The target was a PPOX class F420-dependent oxidoreductase from Streptomyces: MTGLPPELRDLIESGPMAHLSTINPDGSPQVTVIWIGLDGDDLVSGHMSHHLKLRNIERDPRVVLSFDAPRVPGVLLNAYAVVRARASVQPSDDTWDLLNRLAKVYMAPDAEFPAPKGSGYIVRYSVERIGGVGPWASPSP

The starting binder was a nanobody of 115 residues: QVQLQESGGGLVQAGGSLRLSCAASGSSSSSQVFTWYRQAPGKQREWVATMFFDGSLYYASSVEGRFTLSRDNAKNTVYLQMNSLKPEDTAVYYCNLAVDKKQYWGQGTQVTVSS

Structure prediction before any mutation:
Amino acid sequence: MTGLPPELRDLIESGPMAHLSTINPDGSPQVTVIWIGLDGDDLVSGHMSHHLKLRNIERDPRVVLSFDAPRVPGVLLNAYAVVRARASVQPSDDTWDLLNRLAKVYMAPDAEFPAPKGSGYIVRYSVERIGGVGPWASPSP
Amino acid sequence: QVQLQESGGGLVQAGGSLRLSCAASGSSSSSQVFTWYRQAPGKQREWVATMFFDGSLYYASSVEGRFTLSRDNAKNTVYLQMNSLKPEDTAVYYCNLAVDKKQYWGQGTQVTVSS
């Protein structure tokens, strides 16, 4: 069992917008933007509604996540991470609390998630491969 | 630097309608959360409605079915359409934008609903 690279943990904890690819019923890709967090070596996201992306995951758990690192002026190659994962959807009474934790990262440290408390869904991403350009990726051959 | 400009408040009779606007300048980011709050005299600030970057909309139970959020991306503006207004909707309405790990507030716009 191998933990996530420390540099990828740092990127995820910095609050990058995550682009989540899922597989539609017709096999075409769906891409949406989400907040992403960590729970141990897994990635997690919270959702207050049962959106298409969740139904896609319930049918086919294969997903890809992409995260841009902050742009560095003058750098020709911006870093980014690509995570291949298997995802699972769980109804949860803890969804609002997860979203509130993420609100402090994505909105502001003094923010509170600005929606009614309630149950929703948590998606857990079990990481299978890590790529992209940056210290989290394996060296190119 | 982000700045917010609220407009559209005023005096209206009960049962009437108003549309509030919140125009944002100085930022274009994919991670924006727009929230309307209101504060009546002598009361704590109350959450009203939220628009998330993914298009998800949330409303307080006291306004659901009467208030509707929308946006005009070309103008970088969020609207709050307030229908079937009641005297208890009287308050100063504030727009909040959370982006790039900071919150920004407008100065507020007064809504007064007479009975």
């Amino acid at each position: 069992m191998t933990g996530l690279p420390p540099e990828l943990r740092d990127l995820i904890e910095s609050g990058p917008m995550a682009h989540l690819s899922t597989i539609n019923p017709d096999g075409s890709p769906q891409v949406t933007v989400i907040w992403i967090g960590l729970d141990g070596d897994d990635l997690v996201s919270g959702h207050m509604s049962h959106h298409l992306k969740l139904r896609n995951i319930e049918r086919d758990p294969r997903v890809v996540l992409s995260f841009d690192a902050p742009r560095v002026p003058g750098v020709l190659l911006n870093a980014y991470a690509v995570v291949r994962a298997r995802a699972s959807v769980q109804p949860s009474d803890d969804t609002w609390d997860l979203l509130n934790r993420l609100a402090k990262v994505y909105m502001a440290p003094d923010a509170e998630f600005p929606a009614p408390k309630g149950s929703g869904y948590i998606v857990r991403y079990s990481v299978e491969r890590i790529g992209g350009v940056g210290p989290w990726a394996s060296p190119s051959p | 630097q982000v700045q917010l400009q609220e407009s559209g408040g005023g005096l209206v009779q009960a049962g009437g309608s108003l549309r509030l606007s919140c125009a944002a300048s100085g930022s274009s980011s994919s991670s924006q959360v727009f929230t309307w709050y209101r504060q009546a005299p002598g009361k704590q600030r109350e959450w009203v409605a939220t628009m998330f970057f993914d298009g998800s909309l949330y409303y307080a139970s006291s306004v659901e079915g009467r208030f509707t959020l929308s946006r005009d991306n070309a103008k970088n503006t969020v609207y709050l359409q307030m229908n079937s207004l009641k005297p208890e909707d009287t308050a100063v309405y504030y727009c909040n934008l959370a982006v790039d790990k900071k919150q920004y507030w407008g100065q507020g716009t007064q809504v007064t609903v007479s009975s």

The site brought together a hydrophobic patch on the target (M17, V33, W35), a loop carrying M48, S49 and H51, and the stretch from V105 to P116. Numbering runs sequentially along each chain, without an antibody scheme. All structures and outcomes here were computed, and none was confirmed by experiment. Each round changed the best binder so far, called the reference.

## Round 1: Position 53

The first swap was F to R at position 53, in CDR2, where the ring lay against target M17, V33 and W35. The resulting interface was predicted to be less stable. Arginine kept only M17, suggesting that a charged side chain suited this greasy patch poorly.

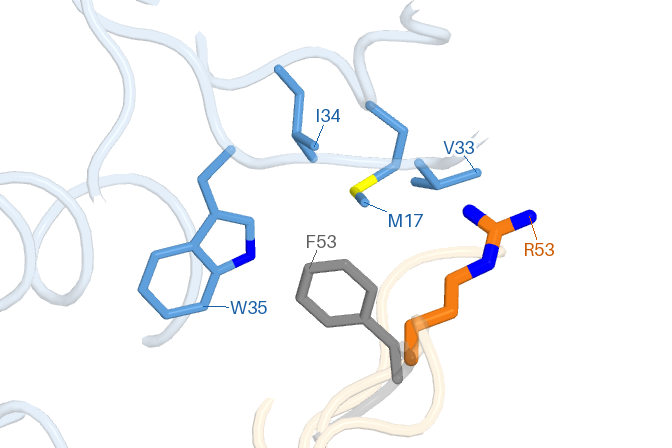
F to R at position 53, with the old side chain in gray, the new one in orange, and target M17, V33, I34 and W35 in blue. Only one of the repeated predictions is pictured each time, with dashes for its possible hydrogen bonds; the description keeps to bonds found in a majority of the models.

## Round 2: Positions 30 and 56

S to I at position 30, in CDR1, came with S to D at position 56, in CDR2. The serines had only grazed target M17 and H51, respectively. Predicted affinity increased, and this design became the reference.

D56 formed hydrogen bonds with target S49 and H51, while I30 found no steady partner. The carboxylate, a good acceptor with more reach than serine, was the likelier contributor, though this round did not separate the swaps.

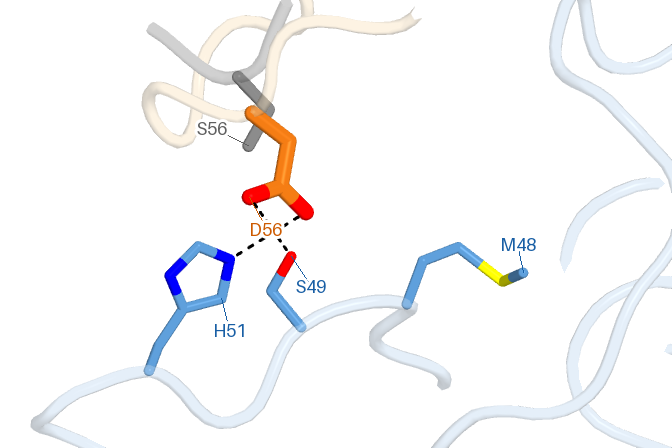
S to D at position 56, beside target M48, S49 and H51.

## Round 3: Positions 56 and 58

D to R at position 56 replaced the partner of target S49 and H51, and Y to F at position 58 altered a ring touching target M48, F113, A115 and P116. The binder showed a computed loss in affinity. R56 merely brushed H51, and F58 kept only M48 and A115. The missing hydrogen bonds offered one explanation, but either swap could have mattered.

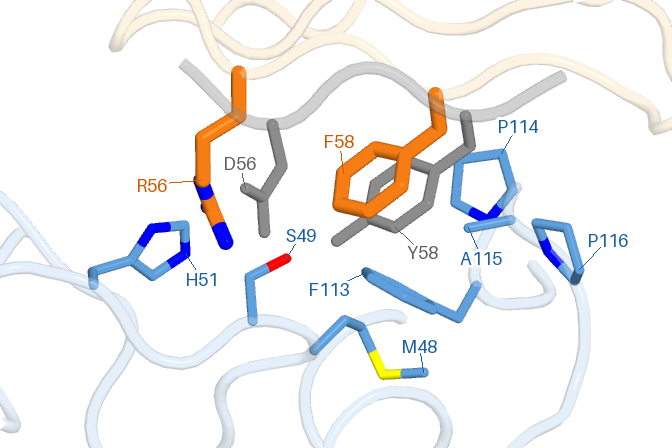
D to R at position 56 and Y to F at position 58, with target M48, S49, H51 and F113 to P116.

## Round 4: Position 52

F to V at position 52 removed a CDR2 ring resting against target W35 and F113. The swap was predicted to reduce affinity. Valine retained only F113, probably because it was too short to fill the same space.

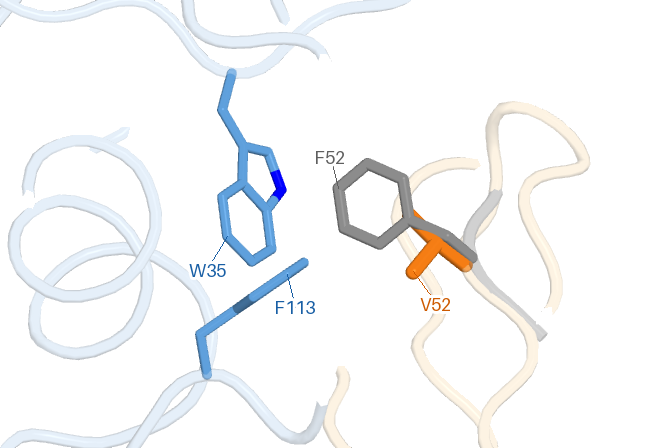
F to V at position 52, near target W35 and F113.

## Round 5: Positions 33 and 58

V to I at position 33 enlarged a CDR1 residue touching target M107, while Y to P at position 58 removed the ring against target M48, F113, A115 and P116. The modelled interface was more stable, and both swaps entered the reference.

I33 reached target W35 as well as M107, while P58 touched only A115. Binder F52 traded target W35 for M48 and P114, so the benefit may have come from broader repacking.

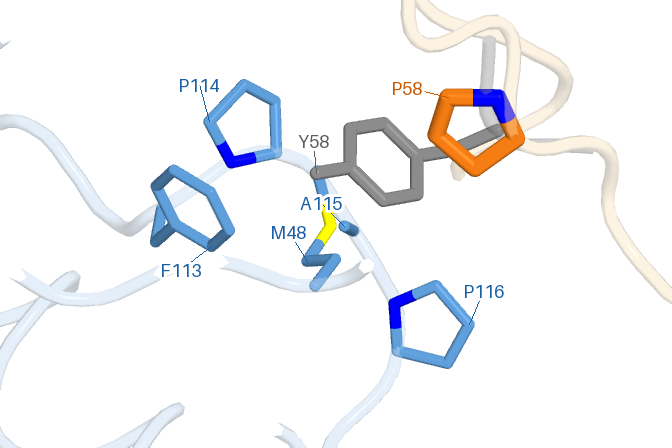
Y to P at position 58, with target M48 and F113 to P116.

## Round 6: Position 56

D to S at position 56 took out an aspartate that leaned on target M48 and hydrogen-bonded to S49 and H51. Expected affinity decreased. Serine only skimmed H51, and binder F52 lost target M48. This lone swap supported the value of aspartate, probably through its hydrogen bonds.

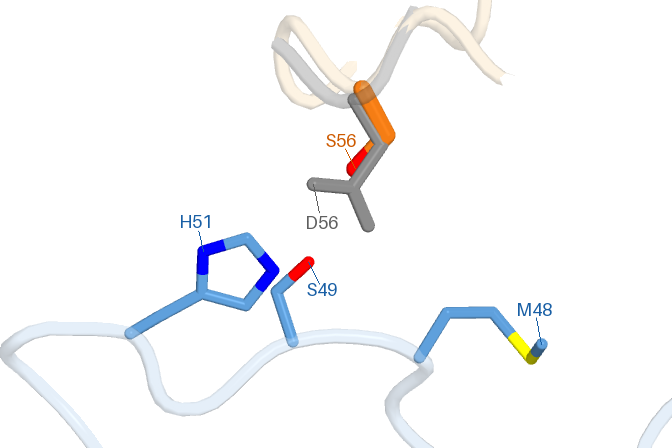
D to S at position 56, beside target M48, S49 and H51.

## Round 7: Positions 33 and 56

I to V at position 33, next to target W35 and M107, accompanied D to S at position 56, next to target M48, S49 and H51. The binder showed a predicted loss in affinity against the reference. Valine no longer reached W35, and serine lacked the hydrogen bonds. Since serine had been unfavorable alone, the effect of valine remained unclear.

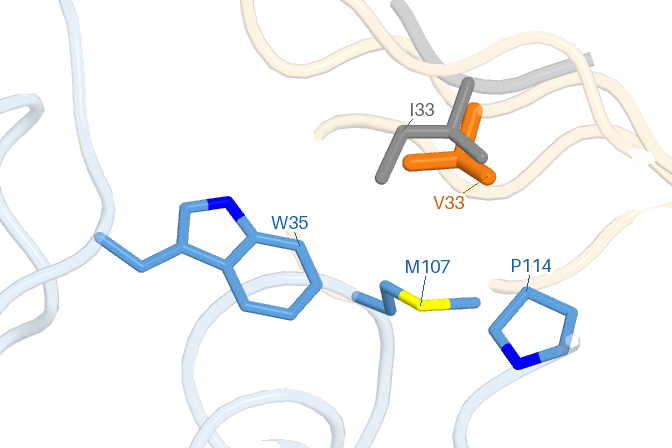
I to V at position 33, with target W35, M107 and P114.

## Round 8: Position 52

F to N at position 52 replaced a ring now nestled among target M48, F113, P114 and A115. This was predicted to weaken binding. Asparagine made only glancing contact with M48 and F113, and neighboring binder F53 lost target M17 and V33. A small polar amide apparently could not stand in for the ring, even with a new hydrogen bond from binder D54 to target H47.

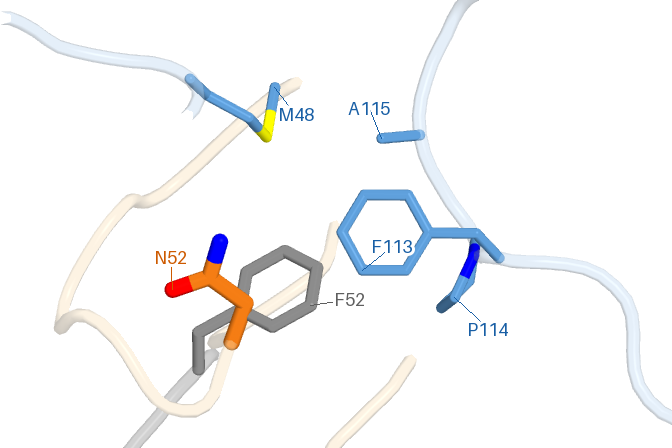
F to N at position 52, among target M48, F113, P114 and A115.

## Round 9: Position 50

T to I at position 50 changed a CDR2 residue that touched target P114 and hydrogen-bonded to its backbone. The computed interface was far less stable. Isoleucine still touched P114 but had no hydroxyl to offer, and binder W47, in the framework, also lost its bond to that backbone. Leaving a covered backbone carbonyl without partners was plausibly the main cost.

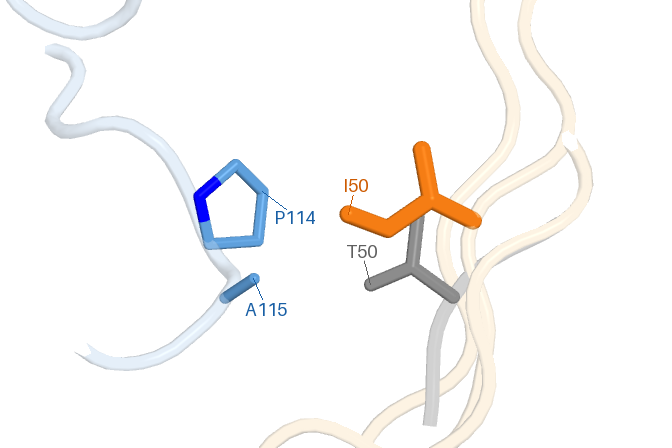
T to I at position 50, beside target P114 and A115.

## Round 10: Positions 52 and 101

F to L at position 52, against target M48 and F113 to A115, came with K to F at position 101, in CDR3. The lysine had touched target G15 and Y106 and hydrogen-bonded to the backbone of S14 and G15. Predicted affinity fell sharply.

L52 kept only F113, while F101 stayed against G15 and Y106 without those bonds. Thinner packing and the missing amine could both have contributed.

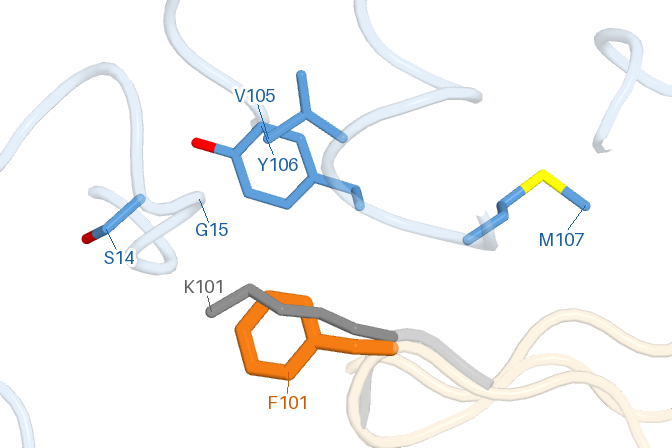
K to F at position 101, with target S14, G15 and V105 to M107.

## Round 11: Positions 53 and 101

F to V at position 53 removed the ring on target M17, V33 and W35, and K to H at position 101 replaced the partner of target S14, G15 and Y106. The binder showed a large loss in modelled affinity. V53 had no lasting contact, while H101 touched G15 and bonded to the backbone of target V105 instead. Both replacements may have lacked reach.

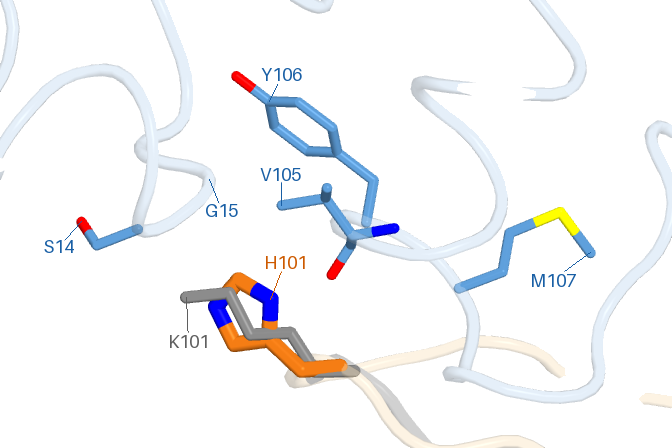
K to H at position 101, near target S14, G15 and V105 to M107.

## Round 12: Positions 33 and 52

I to D at position 33, beside target W35 and M107, was paired with F to P at position 52, beside target M48 and F113 to A115. Together they were predicted to reduce affinity greatly. The binder could not be placed reliably, so no contacts explained the result. A charge among hydrophobic neighbors and the loss of a ring were both plausible causes.

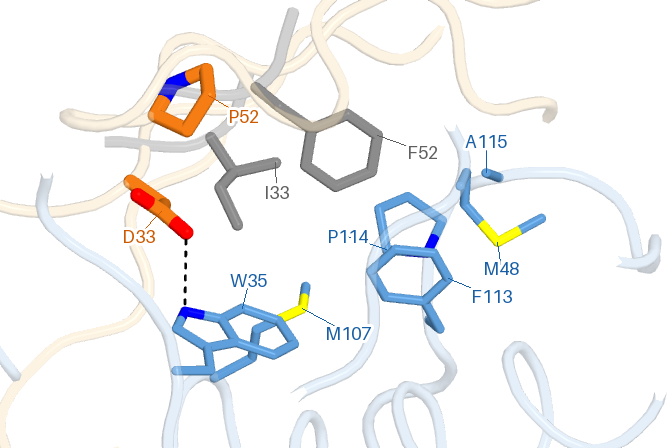
I to D at position 33 and F to P at position 52, with target W35, M48, M107 and F113 to A115.

## Round 13: Positions 53 and 56

F to I at position 53, on target M17, V33 and W35, joined D to S at position 56, on target M48, S49 and H51. The predicted interface was much less stable. Neither new residue held a steady contact. The drop exceeded that for serine alone, suggesting that hydrophobicity at position 53 was insufficient without the ring's size and shape.

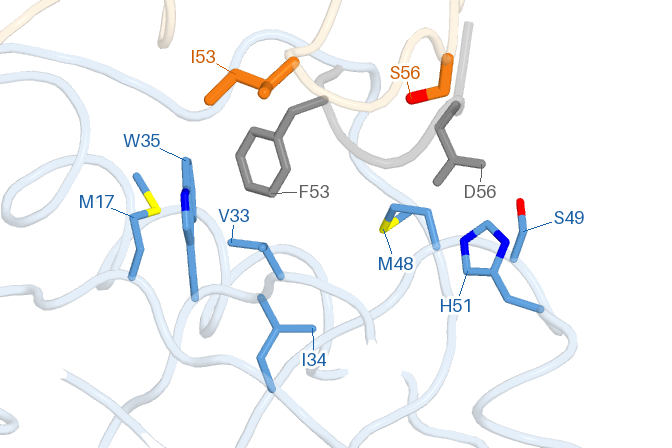
F to I at position 53 and D to S at position 56, with target M17, V33 to W35, M48, S49 and H51.

## Round 14: Positions 31 and 56

S to R at position 31 changed a CDR1 contact with target M17, and D to F at position 56 changed the residue engaging target M48, S49 and H51. Expected affinity dropped steeply. R31 still met M17 and F56 still met M48, but the bonds to S49 and H51 vanished. That loss probably mattered, and added bulk at either position may have compounded it.

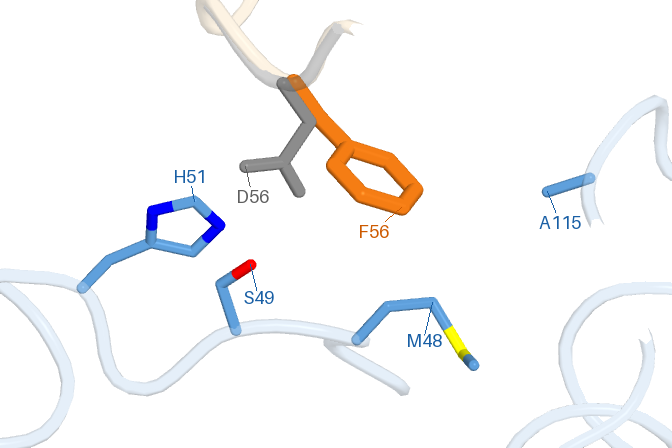
D to F at position 56, beside target M48, S49, H51 and A115.

## Round 15: Positions 33 and 98

I to V at position 33, against target W35 and M107, came with A to Y at position 98, a CDR3 residue also touching M107. The binder showed a large computed loss in affinity.

Valine kept both partners, and Y98 added target A108 and A111. Elsewhere, binder S31, T35 and K101 lost links to target M17, P114 and S14, respectively. The bulky tyrosine may have nudged the binder out of position, though it was never tried alone.

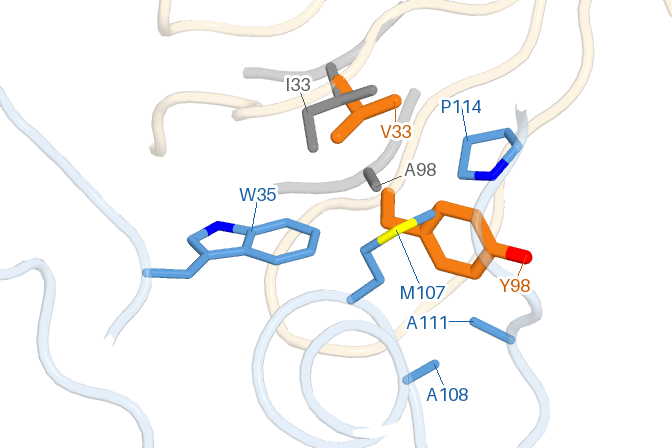
I to V at position 33 and A to Y at position 98, with target W35, M107, A108, A111 and P114.

## Round 16: Position 31

S to G at position 31 removed a side chain resting on target M17. The swap was predicted to enhance affinity and was kept. Glycine hardly reached M17, so its own contacts did not explain the gain. Its flexibility may have let CDR1 settle differently, since binder I30 lay against target M17 and V33 in this design.

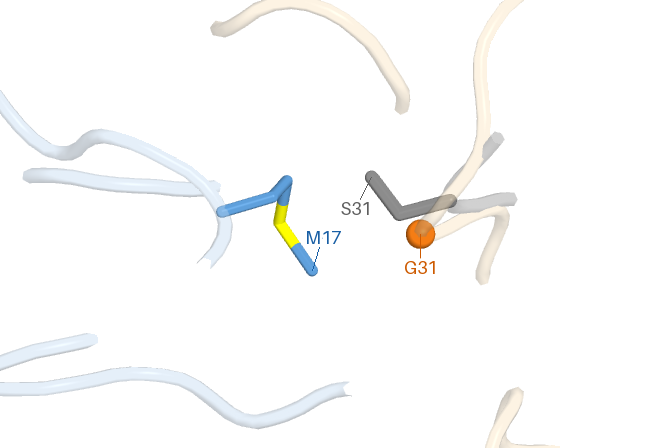
S to G at position 31, beside target M17.

## What the target wanted

The best design came from round 16 and was predicted to bind far better than the start. It carried I30, G31, I33, D56 and P58: QVQLQESGGGLVQAGGSLRLSCAASGSSSIGQIFTWYRQAPGKQREWVATMFFDGDLPYASSVEGRFTLSRDNAKNTVYLQMNSLKPEDTAVYYCNLAVDKKQYWGQGTQVTVSS

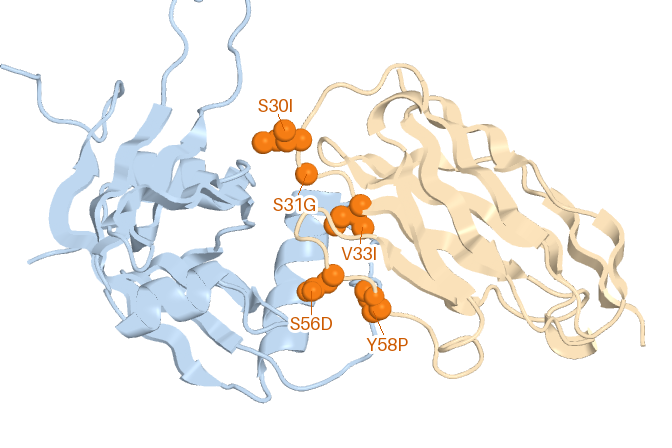
The whole final complex, with the target in pale blue, the binder in pale orange and side chains that differ from the start as orange spheres.

The predictions favored phenylalanine at two binder positions: 52, against target M48 and F113 to A115, and 53, against target M17, V33 and W35. Around them, they favored well-placed polar groups, with D56 bonding to target S49 and H51, and T50 and W47 bonding to the backbone of target P114. Glycine was preferred to serine at position 31. Support for binder I30, I33, P58, a small A98 and a long, hydrogen-donating K101 was less direct, since those positions changed only in paired swaps.

The swaps to avoid, by these predictions, were smaller or polar replacements for either ring, and any that removed the hydrogen bonds at positions 50 and 56. Charge at position 33 and bulk at positions 31 and 98 were also suspect.